# Shaping a minibinder against an Apibacter META domain protein

A valine, with arginines nearby on either side in the sequence, offers a small nonpolar foothold on the target, a META domain-containing protein from Apibacter. All structures here are modelled, so read every effect on binding as a prediction rather than a measurement.

Target sequence: MKNVMQITNKYLKLSLILVFLIMLYNCGTHKNEKRDNNEIGGSEKVIAGSEFSLVETSNSDFLSIDNIKSKDTWELVKMNGKSAKDLFDKVPTLSFDKAESRVQGFAGCNRYSGGFALEGNKFIISRLVTTRMMCQNKNDEYGFTQAMESVNIAKYEGNNLFLFKDGQLILEFVKK

Starting 63-residue binder: MYYYHPDYEVYYDPDEDTLVLYYKDGTPVDDFGIIPASYFPDFDPDDPDFYLEYDGEDMPVYR

Predicted starting complex, target first:
Amino acid sequence: MKNVMQITNKYLKLSLILVFLIMLYNCGTHKNEKRDNNEIGGSEKVIAGSEFSLVETSNSDFLSIDNIKSKDTWELVKMNGKSAKDLFDKVPTLSFDKAESRVQGFAGCNRYSGGFALEGNKFIISRLVTTRMMCQNKNDEYGFTQAMESVNIAKYEGNNLFLFKDGQLILEFVKK
Amino acid sequence: MYYYHPDYEVYYDPDEDTLVLYYKDGTPVDDFGIIPASYFPDFDPDDPDFYLEYDGEDMPVYR
Repeated sequence: MKNVMQITNKYLKLSLILVFLIMLYNCGTHKNEKRDNNEIGGSEKVIAGSEFSLVETSNSDFLSIDNIKSKDTWELVKMNGKSAKDLFDKVPTLSFDKAESRVQGFAGCNRYSGGFALEGNKFIISRLVTTRMMCQNKNDEYGFTQAMESVNIAKYEGNNLFLFKDGQLILEFVKK
Repeated sequence: MYYYHPDYEVYYDPDEDTLVLYYKDGTPVDDFGIIPASYFPDFDPDDPDFYLEYDGEDMPVYR
């Protein structure tokens, strides 16, 4: 009997997804707050509602095979919270080679290349191969290559590329 | 140091224009095995002083 209303409601709002909330419904219908869906008390409930925010909640996207842009070149603007211009006479760069699954660029004095892998939301860079030229400029090339090898998440946001290790922002690039 | 990477050597493949990493027993290195030489625009296959570095050690480039 009262199921009728619930069921239709369920499919209307739920064609969204999973179904299991029904048990709660027994708990009193006096609780009608419309916005039901909170839990219980929770909620303020509101309803809990598990509203999973299906919409992205930020302006950033995880790097993925579908959104890699091999023609773009990225210039480093921060490393470990420090401005790249304070660490380098000429800032490092990064480019993706999607077809070969590699990154490559300028590390501050030498050039570098390494493989990358995408596994779910993780972005992992292999150990880098670098050239071995003598450096007479100001650079923290070693710090840059260590940082690149340490990251495990990459996100785009506008014209920026952010590389993280375990939630900590390590490298920030801007599109050249 | 005056010696090269204990485990790896690099060969230039002029037909593919690639730098190819091998273990010294002649097997290819899978993790970063073949690198387009265009990644290193200063590479000159006739320059004996061009080296790559991997894992802290130098690798000469052979033909």

That valine is target Val129. The binder's third strand runs alongside it, with Leu52 and Tyr54 against its side chain. In a binder loop, Tyr39 hydrogen-bonds to target Asp97, while binder Asp55 and Asp58 pair with target Arg127 and Arg132, respectively. Each mutant carries substitutions in the best binder so far, the incumbent, and is compared with it.

## 1. I35V and D55L

Together, I35V and D55L are predicted to destabilize the complex. In the incumbent, Ile35 touches target Val129 and Asp55 forms a salt bridge with target Arg127. Valine has less reach and leucine no charge, so either loss could matter, but the mutant cannot be placed reliably.

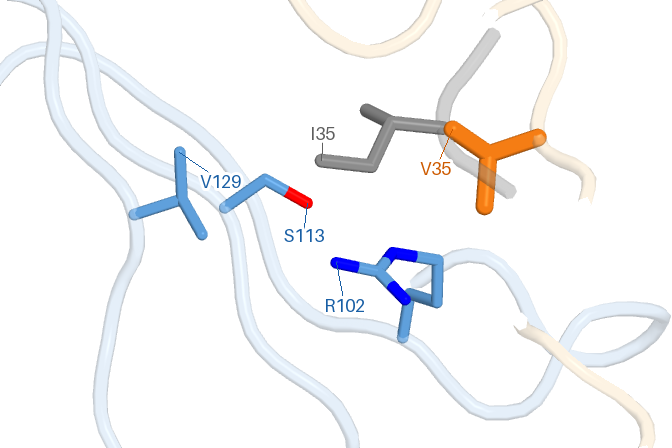
I35V near target Arg102, Ser113 and Val129, with the old side chain gray, the new one orange and target residues blue. Each close-up shows one of several predicted models, with close polar atoms joined by dashes; a bond that most other predictions lack is treated as absent in the text.

## 2. Y39G, P41R and Y54K

With Y39G, P41R and Y54K, the modelled interaction gets weaker. No dependable pose emerges. Glycine removes the side chain that reaches target Asp97, while the new positive charges replace residues touching target Arg111 and Arg127, possibly causing repulsion.

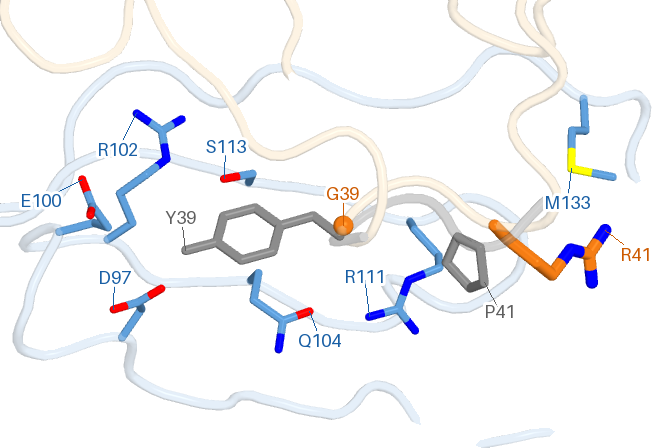
Y39G and P41R on the earlier pose, near target Asp97, Arg102 and Arg111.

## 3. E9R and E53T

The pair E9R and E53T is predicted to stabilize the complex, and becomes part of the incumbent. Binder Thr53 keeps the backbone hydrogen bond to target Thr130 but gives up glutamate's additional bond there and its salt bridge to target Arg132. Position 9 makes no steady contact either way. The contacts do not explain the gain, though threonine's preference for strands may contribute.

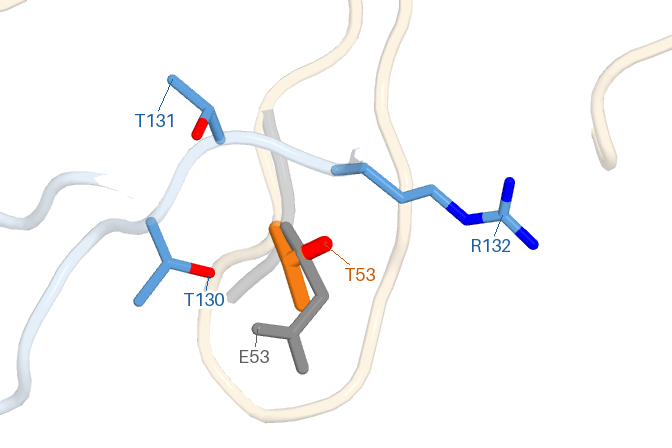
E53T beside target Thr130, Thr131 and Arg132.

## 4. Y54Q and D55E

Y54Q with D55E weakens the modelled interaction. Glutamine replaces a ring lying against target Arg127 and Val129, and glutamate lengthens the acid paired with Arg127. Packing or salt-bridge geometry may suffer, although the new arrangement is uncertain.

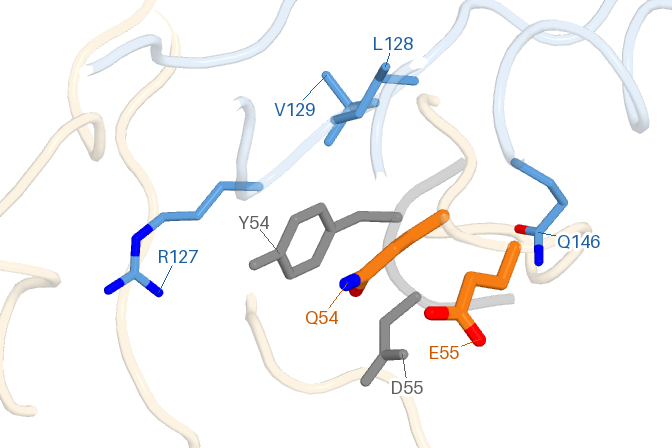
Y54Q and D55E near target Arg127, Leu128 and Val129.

## 5. F40S and Y54E

After F40S and Y54E, the modelled interaction gets much weaker. Binder Phe40 normally rests against target Arg111, Tyr112 and Thr131. Exchanging both rings for smaller polar groups probably strips packing from two patches, and the mutant finds no convincing position.

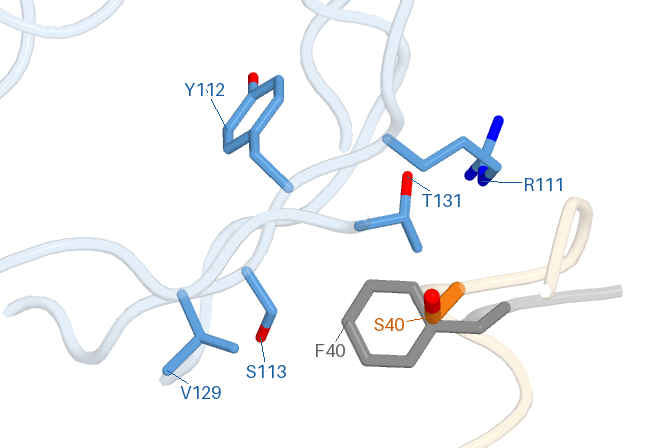
F40S on the earlier pose, near target Arg111, Tyr112 and Thr131.

## 6. D30P and D58Y

Combining D30P and D58Y is predicted to destabilize the complex. The new contacts are unresolved, but tyrosine cannot reproduce binder Asp58's salt bridge with target Arg132. Binder Asp30 has no steady partner in the incumbent, although proline could distort its loop.

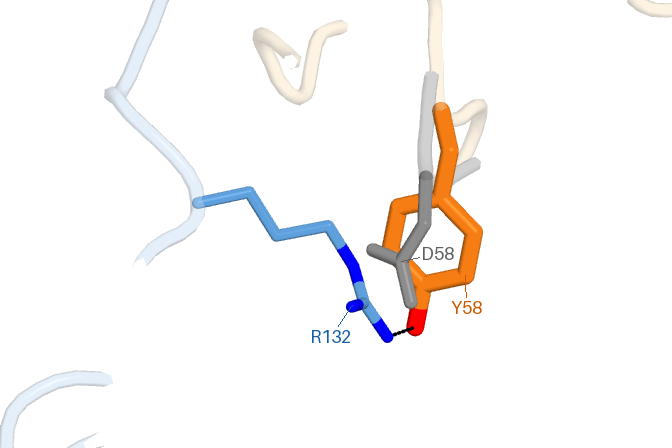
D58Y beside target Arg132.

## 7. E16D and L52P

E16D and L52P greatly weaken the modelled interaction. Binder Glu16 has no lasting target contact, whereas Leu52 lies against target Val129 and Thr131. Proline lacks a backbone amide hydrogen and suits strands poorly, which may explain why no clear pose remains.

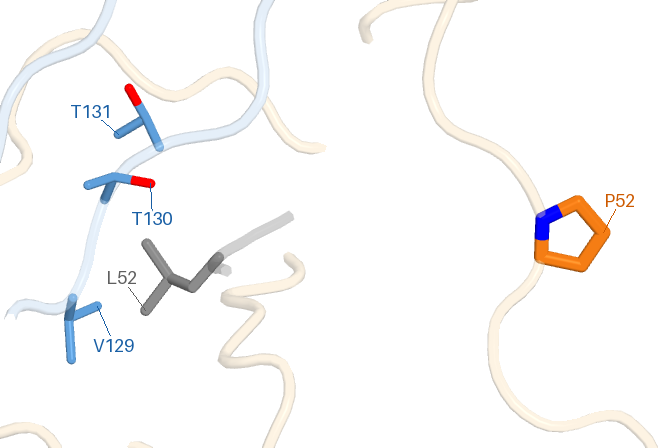
L52P on the earlier pose, beside target Val129, Thr130 and Thr131.

## 8. F32L, I35L and Y54H

The combination F32L, I35L and Y54H is predicted to destabilize the complex severely. The incumbent's Phe32 now sits against target Gly115 and Ser126, while Ile35 and Tyr54 meet target Val129. Even these modest changes in shape and polarity may spoil the fit, though the mutant's placement is too doubtful to show how.

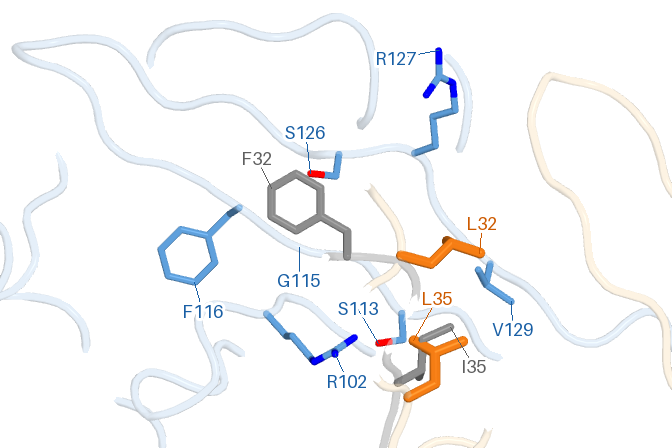
F32L and I35L near target Arg102, Gly115, Ser126 and Val129.

## 9. F50G and Y54E

With F50G and Y54E, the modelled interaction becomes far weaker. The binder loses the rings that cover target Thr131 and Val129, and has no reliable pose. Glycine may also loosen the loop leading into its third strand.

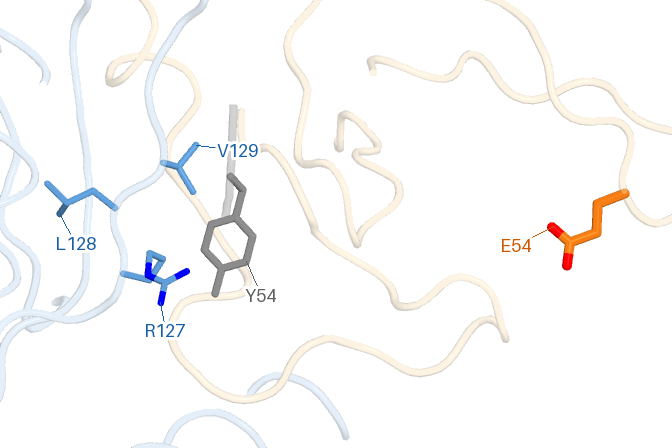
Y54E on the earlier pose, near target Arg127, Leu128 and Val129.

## 10. D42R and L52F

D42R plus L52F is predicted to destabilize the complex sharply. Binder Asp42 only grazes target Met133, so suspicion falls on phenylalanine being too bulky for leucine's place against target Val129 and Thr131. Without a trustworthy pose or separate mutants, the charge reversal remains a possible cause.

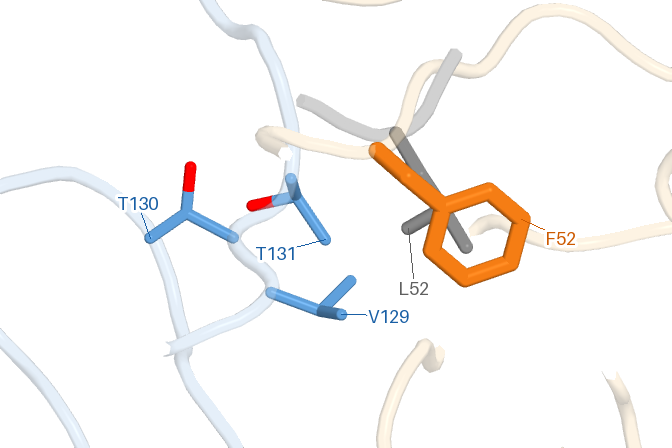
L52F on the earlier pose, beside target Val129, Thr130 and Thr131.

## 11. G33S and M59L

With G33S and M59L, the modelled interaction gets stronger, and both are carried forward. Position 33 only brushes target Arg102 before and after, and neither the incumbent's Met59 nor its replacement holds a steady contact. The binder shifts, however, bringing Ile35 against that arginine, so the benefit may be indirect.

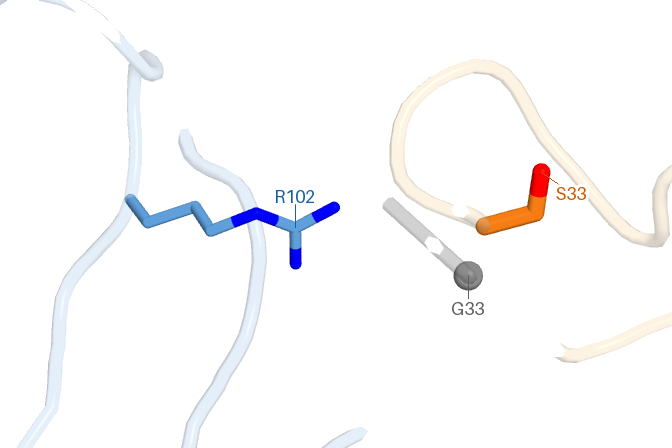
G33S beside target Arg102.

## 12. V20I and L21I

V20I and L21I make the modelled interaction weaker. Binder Ile21 gains contact with target Val129, while position 20 still has no steady partner. As the pose moves, other contacts form, but binder Ile35 loses its packing against target Arg102, as does Tyr39 against target Asp97. The exchange may be unfavorable overall.

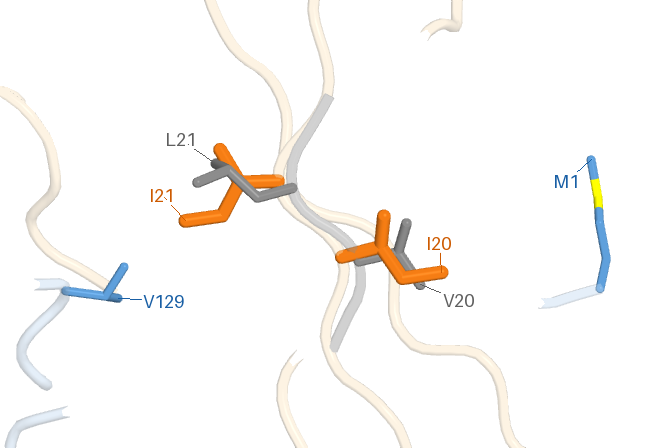
L21I and V20I with target Met1 and Val129.

## 13. T53Y and D58Y

Introducing T53Y and D58Y is predicted to destabilize the complex greatly. The acid that pairs with target Arg132 disappears, and a bulky ring arrives where the binder's backbone bonds to target Thr130. Either could matter, and the resulting geometry is uncertain.

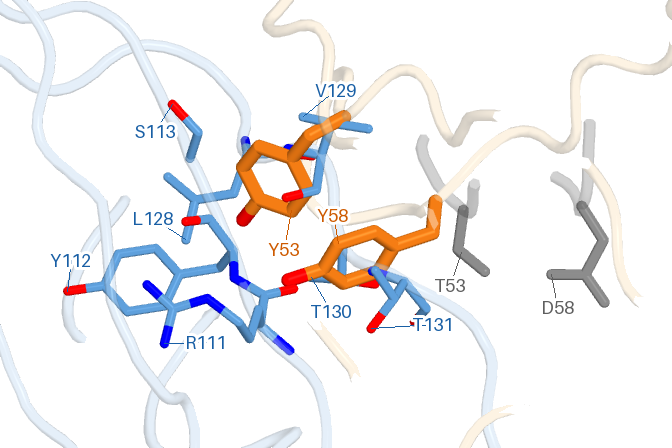
T53Y and D58Y on the earlier pose, with target Val129, Thr130 and Thr131.

## 14. L21I, Y23D and F32G

L21I, Y23D and F32G are predicted to stabilize the complex, giving a new incumbent. Binder Ile21 meets target Val129 as Ile35 leaves it, and position 23 remains without steady contact. Phe32's contacts vanish, but in the shifted pose binder Asp30 forms a salt bridge with target Arg102 and a hydrogen bond with target Ser126. Binder Ser33 also bonds to that arginine. Glycine may let the loop rearrange, although no substitution is tested alone.

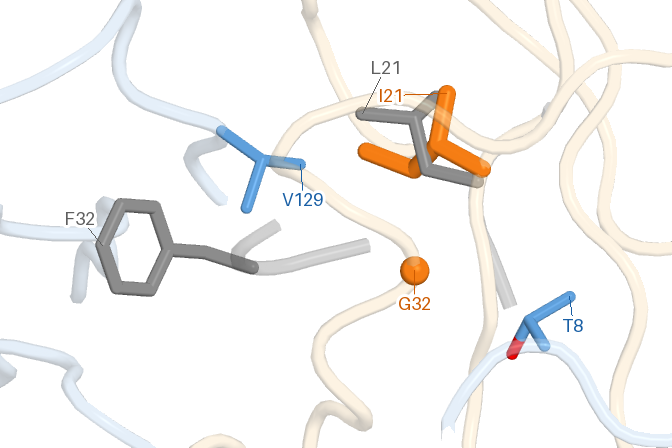
F32G and L21I with target Thr8 and Val129.

## 15. D30P and T53Y

After D30P and T53Y, the modelled interaction is much weaker. Binder Tyr53 keeps the backbone bond to target Thr130 and adds packing against target Arg132. Proline, however, forfeits Asp30's links to target Arg102 and Ser126, and binder Ser33 loses its hydrogen bond. These polar losses plausibly outweigh the contacts gained.

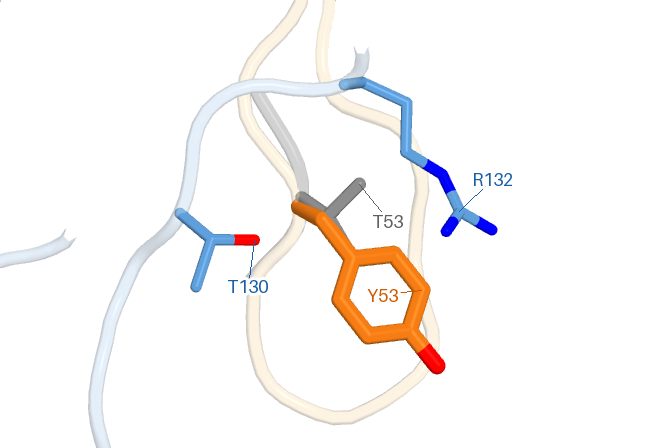
T53Y beside target Thr130 and Arg132.

## 16. Y11E and Y51H

Y11E with Y51H is predicted to destabilize the complex substantially. Binder His51 adds a backbone hydrogen bond to target Arg132, and position 11 loses a faint contact with target Met5. The binder moves, and its Asp30 and Ser33 again lose their polar links, suggesting that a local gain can come at a greater cost elsewhere.

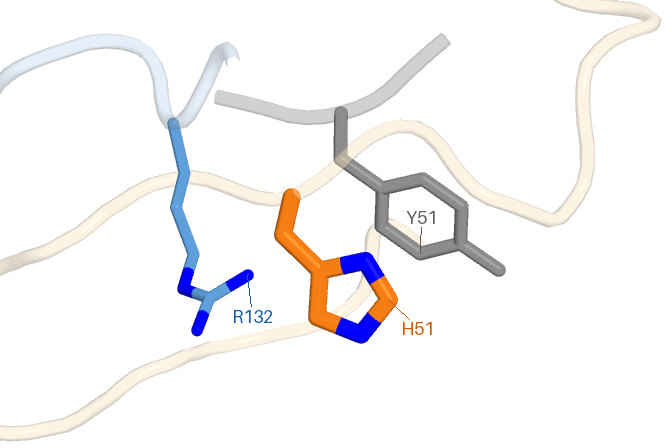
Y51H beside target Arg132.

## 17. P36R, Y39F and Y54E

P36R, Y39F and Y54E leave the modelled interaction far weaker. Arginine replaces a rigid proline touching target Glu100, phenylalanine lacks the hydroxyl suited to target Asp97, and glutamate removes the ring over target Val129. With no credible pose, their contributions remain unclear.

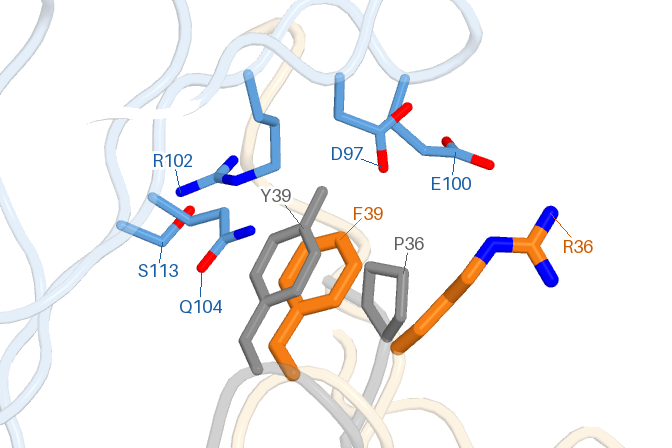
Y39F and P36R on the earlier pose, near target Asp97, Glu100 and Arg102.

## 18. Y39R, T53A and Y54L

The set Y39R, T53A and Y54L is predicted to destabilize the complex severely. Arginine might complement target Asp97, but would also bring positive charge near target Arg102. Alanine favors strands less than threonine, and leucine lacks tyrosine's broad face. These explanations are tentative, since the mutant has no well-defined placement.

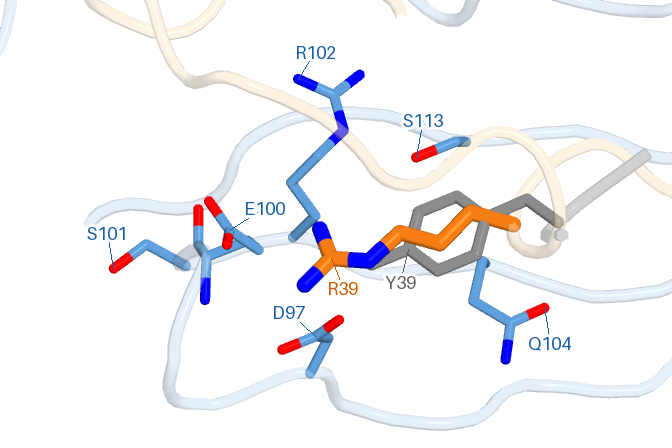
Y39R on the earlier pose, near target Asp97, Arg102 and Gln104.

## What the target asks of a binder

Mutant 14 is the best design overall, with a much stronger modelled interaction than the start. It carries E9R, L21I, Y23D, F32G, G33S, E53T and M59L.

Final sequence: MYYYHPDYRVYYDPDEDTLVIYDKDGTPVDDGSIIPASYFPDFDPDDPDFYLTYDGEDLPVYR

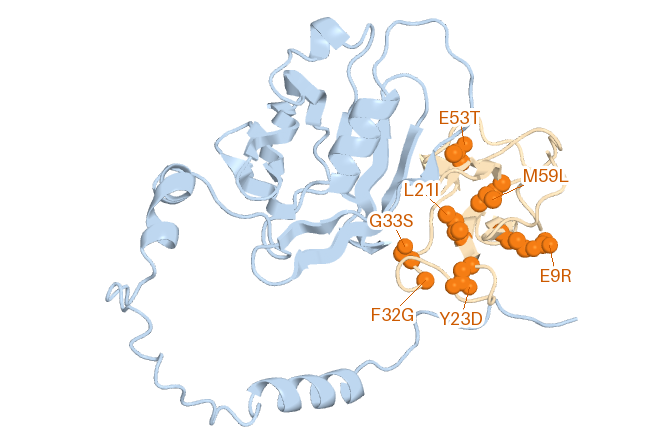
The final complex, with the target pale blue, the binder pale orange and side chains that differ from the start as orange spheres.

The predictions favor nonpolar cover for target Val129, supplied by binder Ile21, Leu52 and the ring of Tyr54, with strand-friendly Thr53 bonding through its backbone to target Thr130. They also favor aromatic loop residues: Tyr39 reaching target Asp97, and Phe40 lying against target Arg111, Tyr112 and Thr131.

Around this core, the favored design meets target Arg102, Arg127 and Arg132 with binder Asp30, Asp55 and Asp58, respectively. Small residues at binder positions 32 and 33 appear to help the first pair form.

Because every mutant combines substitutions, preferences at single positions remain inferences. On that basis, the predictions argue against removing the rings at binder positions 39, 40 and 54, placing proline or phenylalanine at 52 or tyrosine at 53, and trading the arginine-facing aspartates for uncharged side chains.